Engineer: A proline at the very end of the target's chain lies within the binding site. The target is a nuclear transport factor 2 family protein from Hymenobacteraceae, possibly just one domain of it.

Target sequence: MKKLFLIPFLLICGYSSVGQTISELDSLGVMDAVKSVFQNFEKPNYSSFQKIAADDIWCLICNSGKPPVAASQYIDSRTFYEKLLKTIAVSADWQRAITSKEINLHRENQAEITAFITTWKAEEYAPRHEGSQLGIRFRKVNGVYLFSGIETVP

Starting minibinder, 66 residues: GKVREVDEKDPIVEKHKLWLEMLNTGYKLYAALNGGKPADEETAKELFELFKKLFRAFMKAKRAAQ

The predicted pose of the binder on its target:
């Protein structure tokens, strides 16, 4: 019967894996998480950061002094906070993301949603430049979306 | 602001996926050339050709995302 408890949603959206889109509740949860990340990066506090972040942060833009290994782009959240947060927070990509009006949510899997936030629109950076996004990844843990990754998409 | 859901066929998602594949291929190429042994030239040539294909696909997807 618990399987059937989910049936109303799946019947409306289809019972296939395509029916695992972003519900209104998930969309609101992710947008609340985005707001919390923006607030924490603006006024950093480790205790608050621990409450909104996963234990490990996927960070493609986190240069650790050697070429990143594609299979392992994670750093622990404490290291991210101590070494990288302030640098990211003052970056042009970040500063544009926090005022952006274009956010595209993509479900990566059952537990993870990425917010792609437009940082430069077409031609804004330069003539014929197609624009770029900042990606912030969230993982749902115990009903709450936690900051779990960050990347740029040129 | 506007918030919308995008799927795997959206140009933004396609561009992102190709970008990650390019970076991963670039890593493998770097490793083939600098892995602490004589360079694996055959593997490096194959990876470089793949990187070029991915770059062209990425640029196409990037233009479509606009």
């Amino acid at each position: 019967m618990k399987k059937l408890f989910l049936i109303p949603f799946l019947l409306i959206c289809g019972y296939s894996s395509v029916g695992q889109t972003i519900s209104e509740l998930d969309s609101l949860g992710v947008m609340d998480a985005v707001k919390s990340v923006f607030q924490n990066f603006e006024k950093p506090n480790y205790s608050s950061f621990q409450k909104i972040a996963a234990d490990d942060i996927w960070c493609l833009i986190c240069n650790s002094g050697k070429p990143p290994v594609a299979a392992s782009q994670y750093i622990d959240s404490r290291t991210f906070y101590e070494k990288l947060l302030k640098t990211i927070a003052v970056s042009a990509d970040w500063q544009r993301a926090i005022t952006s009006k274009e956010i595209n949510l993509h479900r990566e899997n059952q537990a993870e949603i990425t917010a792609f936030i437009t940082t430069w629109k077409a031609e804004e950076y330069a003539p014929r430049h197609e624009g770029s996004q900042l990606g912030i990844r969230f993982r749902k843990v115990n009903g709450v979306y936690l900051f779990s990754g960050i990347e740029t998409v040129p | 602001g506007k918030v919308r859901e995008v799927d795997e066929k959206d140009p933004i998602v396609e561009k992102h996926k190709l970008w990650l594949e390019m970076l991963n291929t670039g890593y493998k190429l770097y490793a083939a050339l600098n892995g602490g042994k004589p360079a694996d030239e055959e593997t490096a040539k194959e990876l470089f050709e793949l990187f070029k294909k991915l770059f062209r696909a990425f640029m196409k997807a990037k233009r479509a995302a606009q």

What kind of evidence is there?

Analyst: Every structure and outcome here is a model's prediction, with no binding measurements behind it. Each variant is compared with the best design so far, the incumbent.

Engineer: Take R4Q. In the binder's opening loop, Arg4 touches and hydrogen-bonds to target Asn104, while its backbone pairs with Ile103 and Leu105.

Analyst: That variant scores below the starting design. Glutamine keeps the backbone pairing but loses Asn104, so arginine's longer reach probably matters.

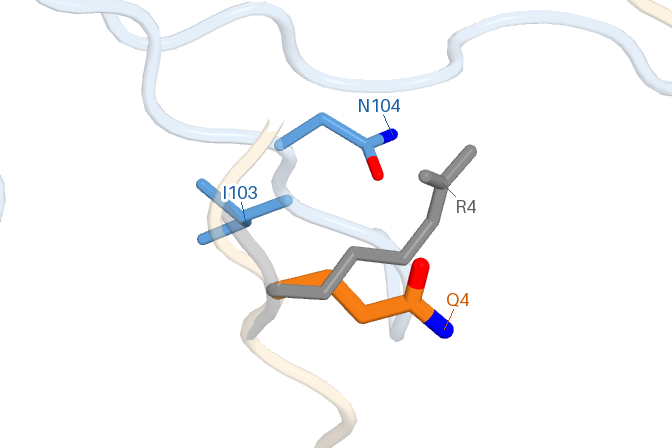
R4Q beside target Ile103 and Asn104, with the old side chain gray, the new one orange and target residues blue. Here and below, any dashes link polar atoms that lie close in one sampled model; the discussion ignores those that don't recur across predictions.

Engineer: What about H16R, in the first helix? His16 rests against target Phe116, Glu151 and Val153, and hydrogen-bonds to Glu151.

Analyst: It is expected to enhance affinity greatly and becomes the incumbent. Arginine keeps those neighbors and forms salt bridges with Glu108 and Glu151. A long, reliably positive side chain seems to suit this acidic pair, despite the target's Arg137 nearby.

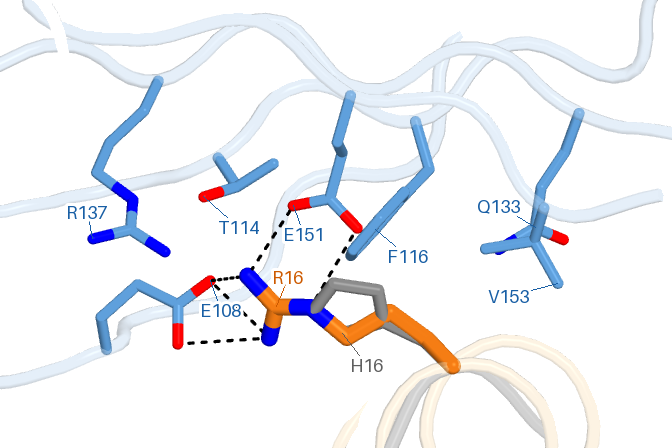
H16R among target Glu108, Phe116, Arg137, Glu151 and Val153.

Engineer: And K2E? Binder Lys2 lies against target Glu102 and makes backbone hydrogen bonds with Lys101 and Ile103.

Analyst: It scores level with the incumbent and is not kept. Glutamate brings a like charge near Glu102, but the backbone bonds survive, and they may be what counts here.

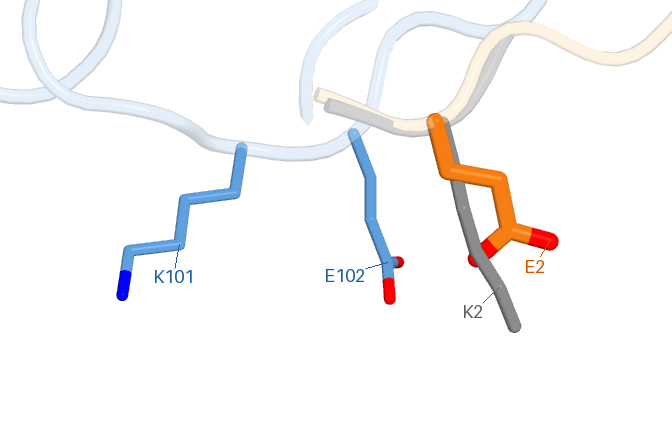
K2E near target Lys101 and Glu102.

Engineer: Y27F removes a hydroxyl in the first helix, where Tyr27 now meets target Pro67 and Val69.

Analyst: By the model, this variant is far more likely to bind, so it takes over, carrying H16R with it. The ring lies along Gly65, Lys66 and Pro67, and binder Lys15 gains a salt bridge with target Glu130 while losing Gln133. Without a hydroxyl to satisfy, the ring may settle better against this loop.

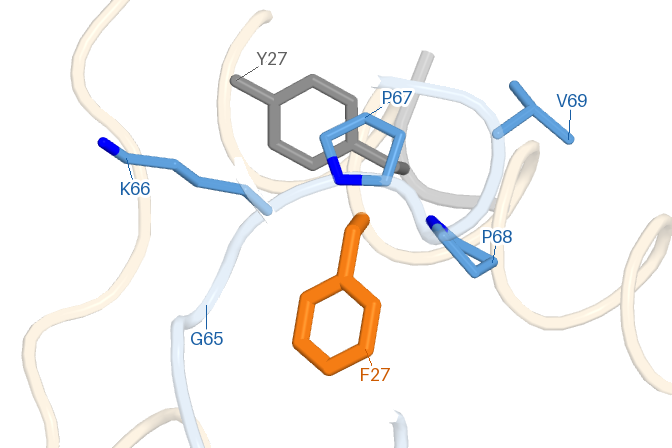
Y27F with the target loop from Gly65 to Val69.

Engineer: How does L20I fare? Leu20, on the same helix, touches target Leu60 and Pro68.

Analyst: Predicted affinity hardly moves, and leucine stays. Isoleucine holds Pro68 and trades Leu60 for Trp58, apparently an even exchange of hydrophobic contacts.

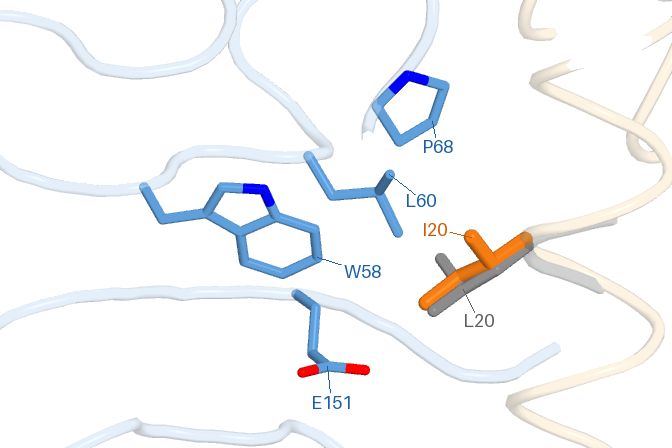
L20I near target Trp58, Leu60 and Pro68.

Engineer: P38L changes the loop between the binder's helices, where Pro38 meets target Lys66.

Analyst: The variant is no more or less likely to bind, by the model, and is set aside. Leucine also meets Lys66, so the extra bulk seems to find nothing new.

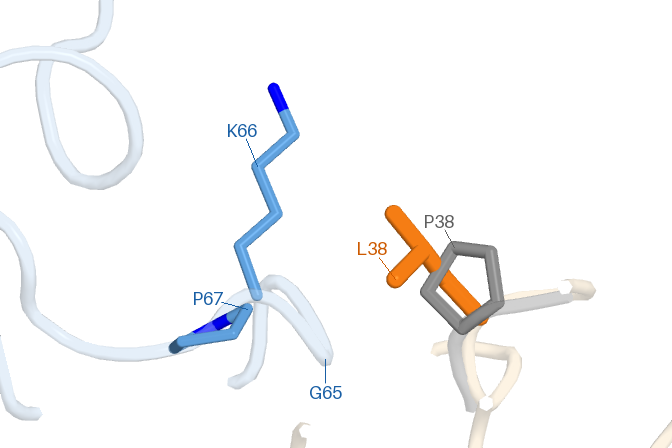
P38L beside target Gly65, Lys66 and Pro67.

Engineer: Back in the opening loop, what about E5L? Glu5 sits against target Thr21 and Ile22 and hydrogen-bonds to the Ile22 backbone.

Analyst: This one scores far below the incumbent. Leucine touches Ile22 and Leu105 but loses Thr21 and the hydrogen bond. The binder shifts, and its Lys15 parts from target Glu130. Leucine's shape may fit poorly, though the contacts do not settle the cause.

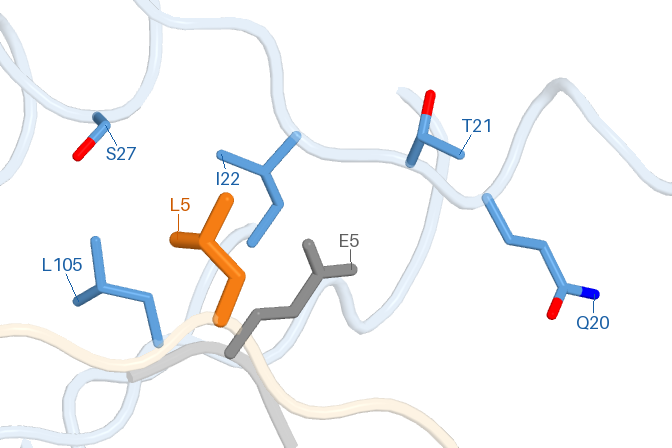
E5L with target Thr21, Ile22 and Leu105.

Engineer: G1L adds a side chain at the binder's tip, where Gly1 only grazes target Lys101.

Analyst: The mutation is expected to reduce affinity sharply and is dropped. Leucine reaches Lys101 and Ile103, but the binder is displaced and again loses its salt bridge to Glu130. Making room for that bulk may pull the rest out of position.

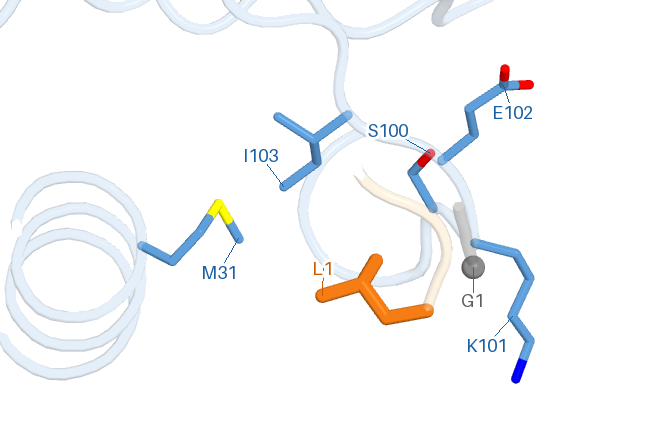
G1L near target Lys101 and Ile103.

Engineer: And L23M? Leu23, in the first helix, nestles against target Leu60 and Pro68.

Analyst: The model makes it much less likely to bind, so Leu23 remains. Methionine finds no lasting contact with the target, and the binder moves. Leucine's compact, branched end probably fills this spot better than a flexible, unbranched chain.

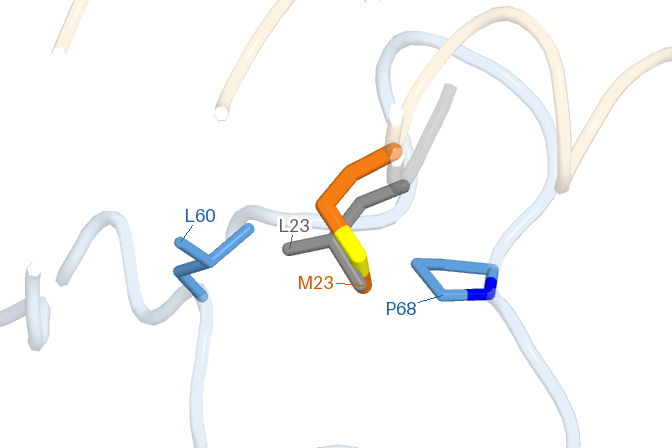
L23M beside target Leu60 and Pro68.

Engineer: I12L sits near the start of that helix, where Ile12 contacts target Asn104, Phe116 and Gln133.

Analyst: It scores about the same, and the incumbent stands. Leucine has the same partners, suggesting that either branching pattern fits.

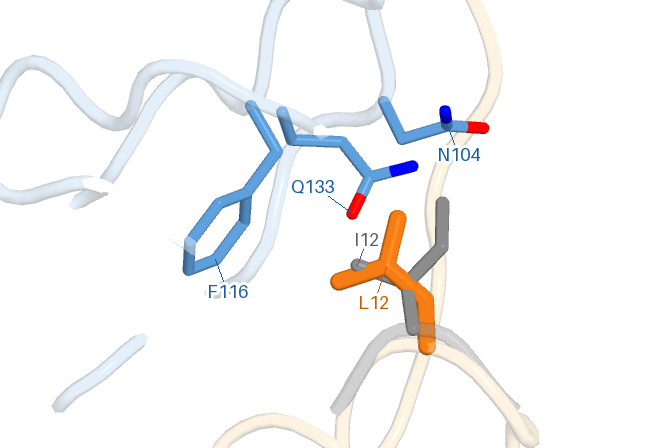
I12L among target Asn104, Phe116 and Gln133.

Engineer: What does a ring do in N24Y? Asn24, in the first helix, borders target Pro68 and Val69.

Analyst: No real change in affinity is expected, so asparagine stays. Tyrosine adds Pro67, but binder Leu20 loses Pro68 and binder Lys28 loses Pro67. The ring may simply take over its neighbors' work.

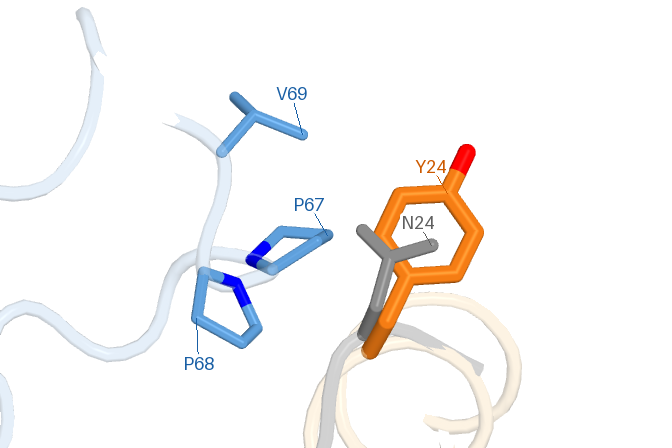
N24Y with target Pro67, Pro68 and Val69.

Engineer: E5I returns to binder Glu5, with its Thr21 contact and its hold on target Ile22.

Analyst: This variant scores on a par with the incumbent and is not adopted. Like leucine, isoleucine touches Ile22 and Leu105 and gives up the hydrogen bond, so that bond is not indispensable. Branching next to the backbone may favor an extended chain, but the contacts alone do not explain the difference.

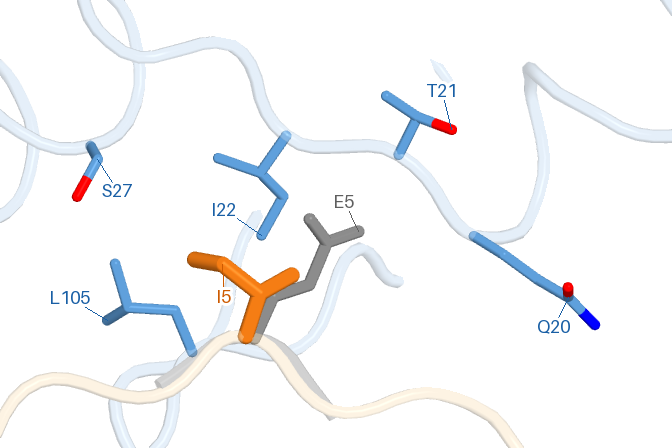
E5I with target Thr21, Ile22 and Leu105.

Engineer: And V3M, in the same loop? Val3 leans on target Met31 and Leu105.

Analyst: Binding is about equally likely by the model, and valine is retained. Methionine reaches the same pair, so this hydrophobic patch appears to accept extra length without rewarding it.

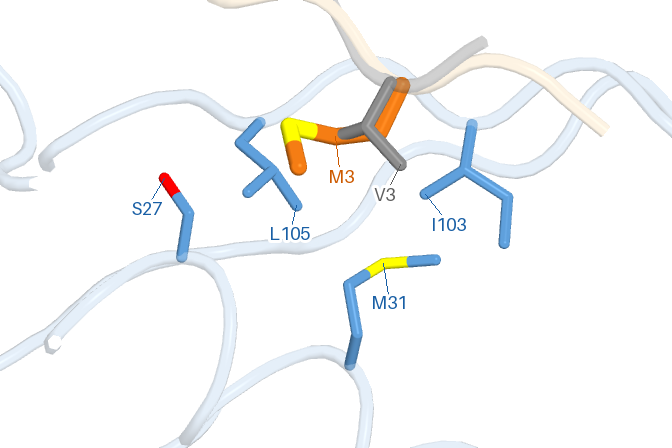
V3M beside target Met31 and Leu105.

Engineer: K52M is in the second helix, where Lys52 lies against the target's terminal Pro154.

Analyst: Expected affinity is essentially unchanged, leaving the incumbent in place. Methionine also meets Pro154, suggesting that the contact uses lysine's carbon chain more than its charge.

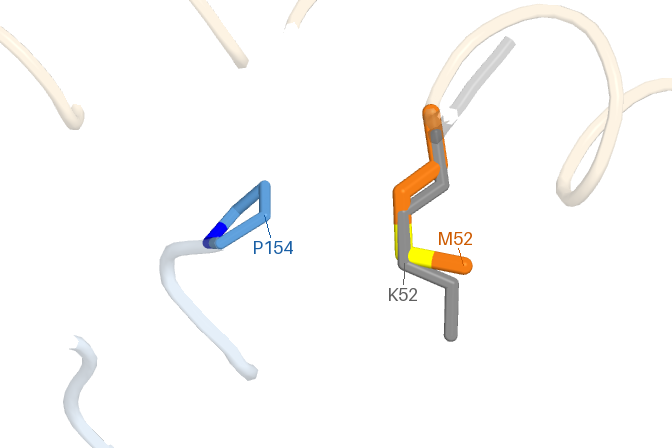
K52M next to target Pro154.

Engineer: V6A trims the opening loop. Val6 touches target Asn104 and His106, and its backbone bonds to Leu105 and His106.

Analyst: It scores neither above nor below the incumbent to speak of, and is not carried forward. Alanine loses the side-chain contacts but keeps the backbone bonds, which probably do most of the work.

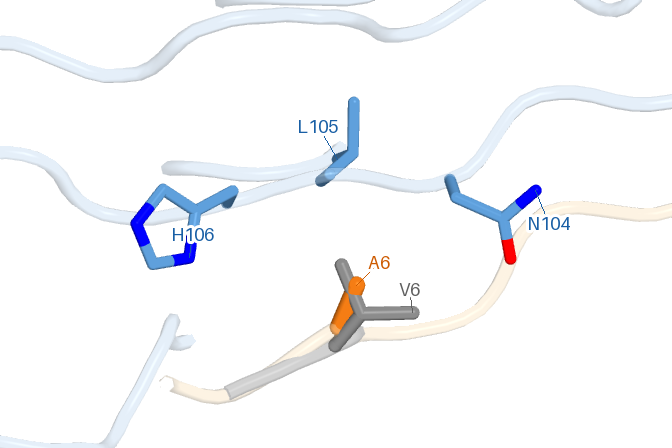
V6A along target Asn104, Leu105 and His106.

Engineer: What about E5A, shortening the binder glutamate that contacts target Thr21 and Ile22?

Analyst: A large reduction in affinity is predicted. Alanine only touches Ile22, the binder shifts, and its Leu20, Leu23 and Asn24 all leave target Pro68. Perhaps this position steadies the binder through either glutamate's hydrogen bond or isoleucine's shape, and alanine and leucine offer neither.

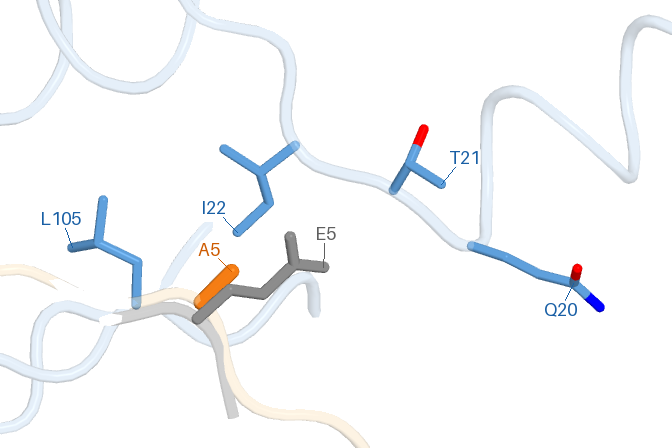
E5A with target Thr21, Ile22 and Leu105.

Engineer: Which design comes out best?

Analyst: The one carrying H16R and Y27F. It scores far above the start, and its predicted interface is confident.

Final sequence: GKVREVDEKDPIVEKRKLWLEMLNTGFKLYAALNGGKPADEETAKELFELFKKLFRAFMKAKRAAQ

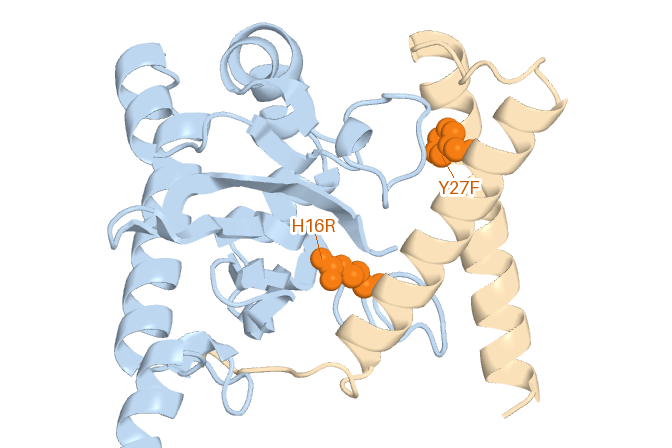
The final complex, with the target pale blue, the binder pale orange and the side chains that differ from the start as orange spheres.

Engineer: So what does this target want from a binder?

Analyst: The predictions favor a long positive side chain at binder position 16, between target Glu108 and Glu151, and phenylalanine over tyrosine at 27, along the loop from Gly65 to Pro67. They favor leucine at 23, against Leu60 and Pro68. The opening loop does best with its backbone paired to the target strand around Ile103 and Leu105, with arginine at 4 reaching Asn104, and with glutamate or isoleucine at 5.

Binder positions 2, 3, 6, 12, 20, 24, 38 and 52 accept the substitutions tried, without predicted gain. The model argues against leucine's bulk at 1, glutamine at 4, leucine or alanine at 5, and methionine at 23. The largest predicted losses all come with a shifted binder, so it seems best to avoid buying a local contact at the cost of the overall fit.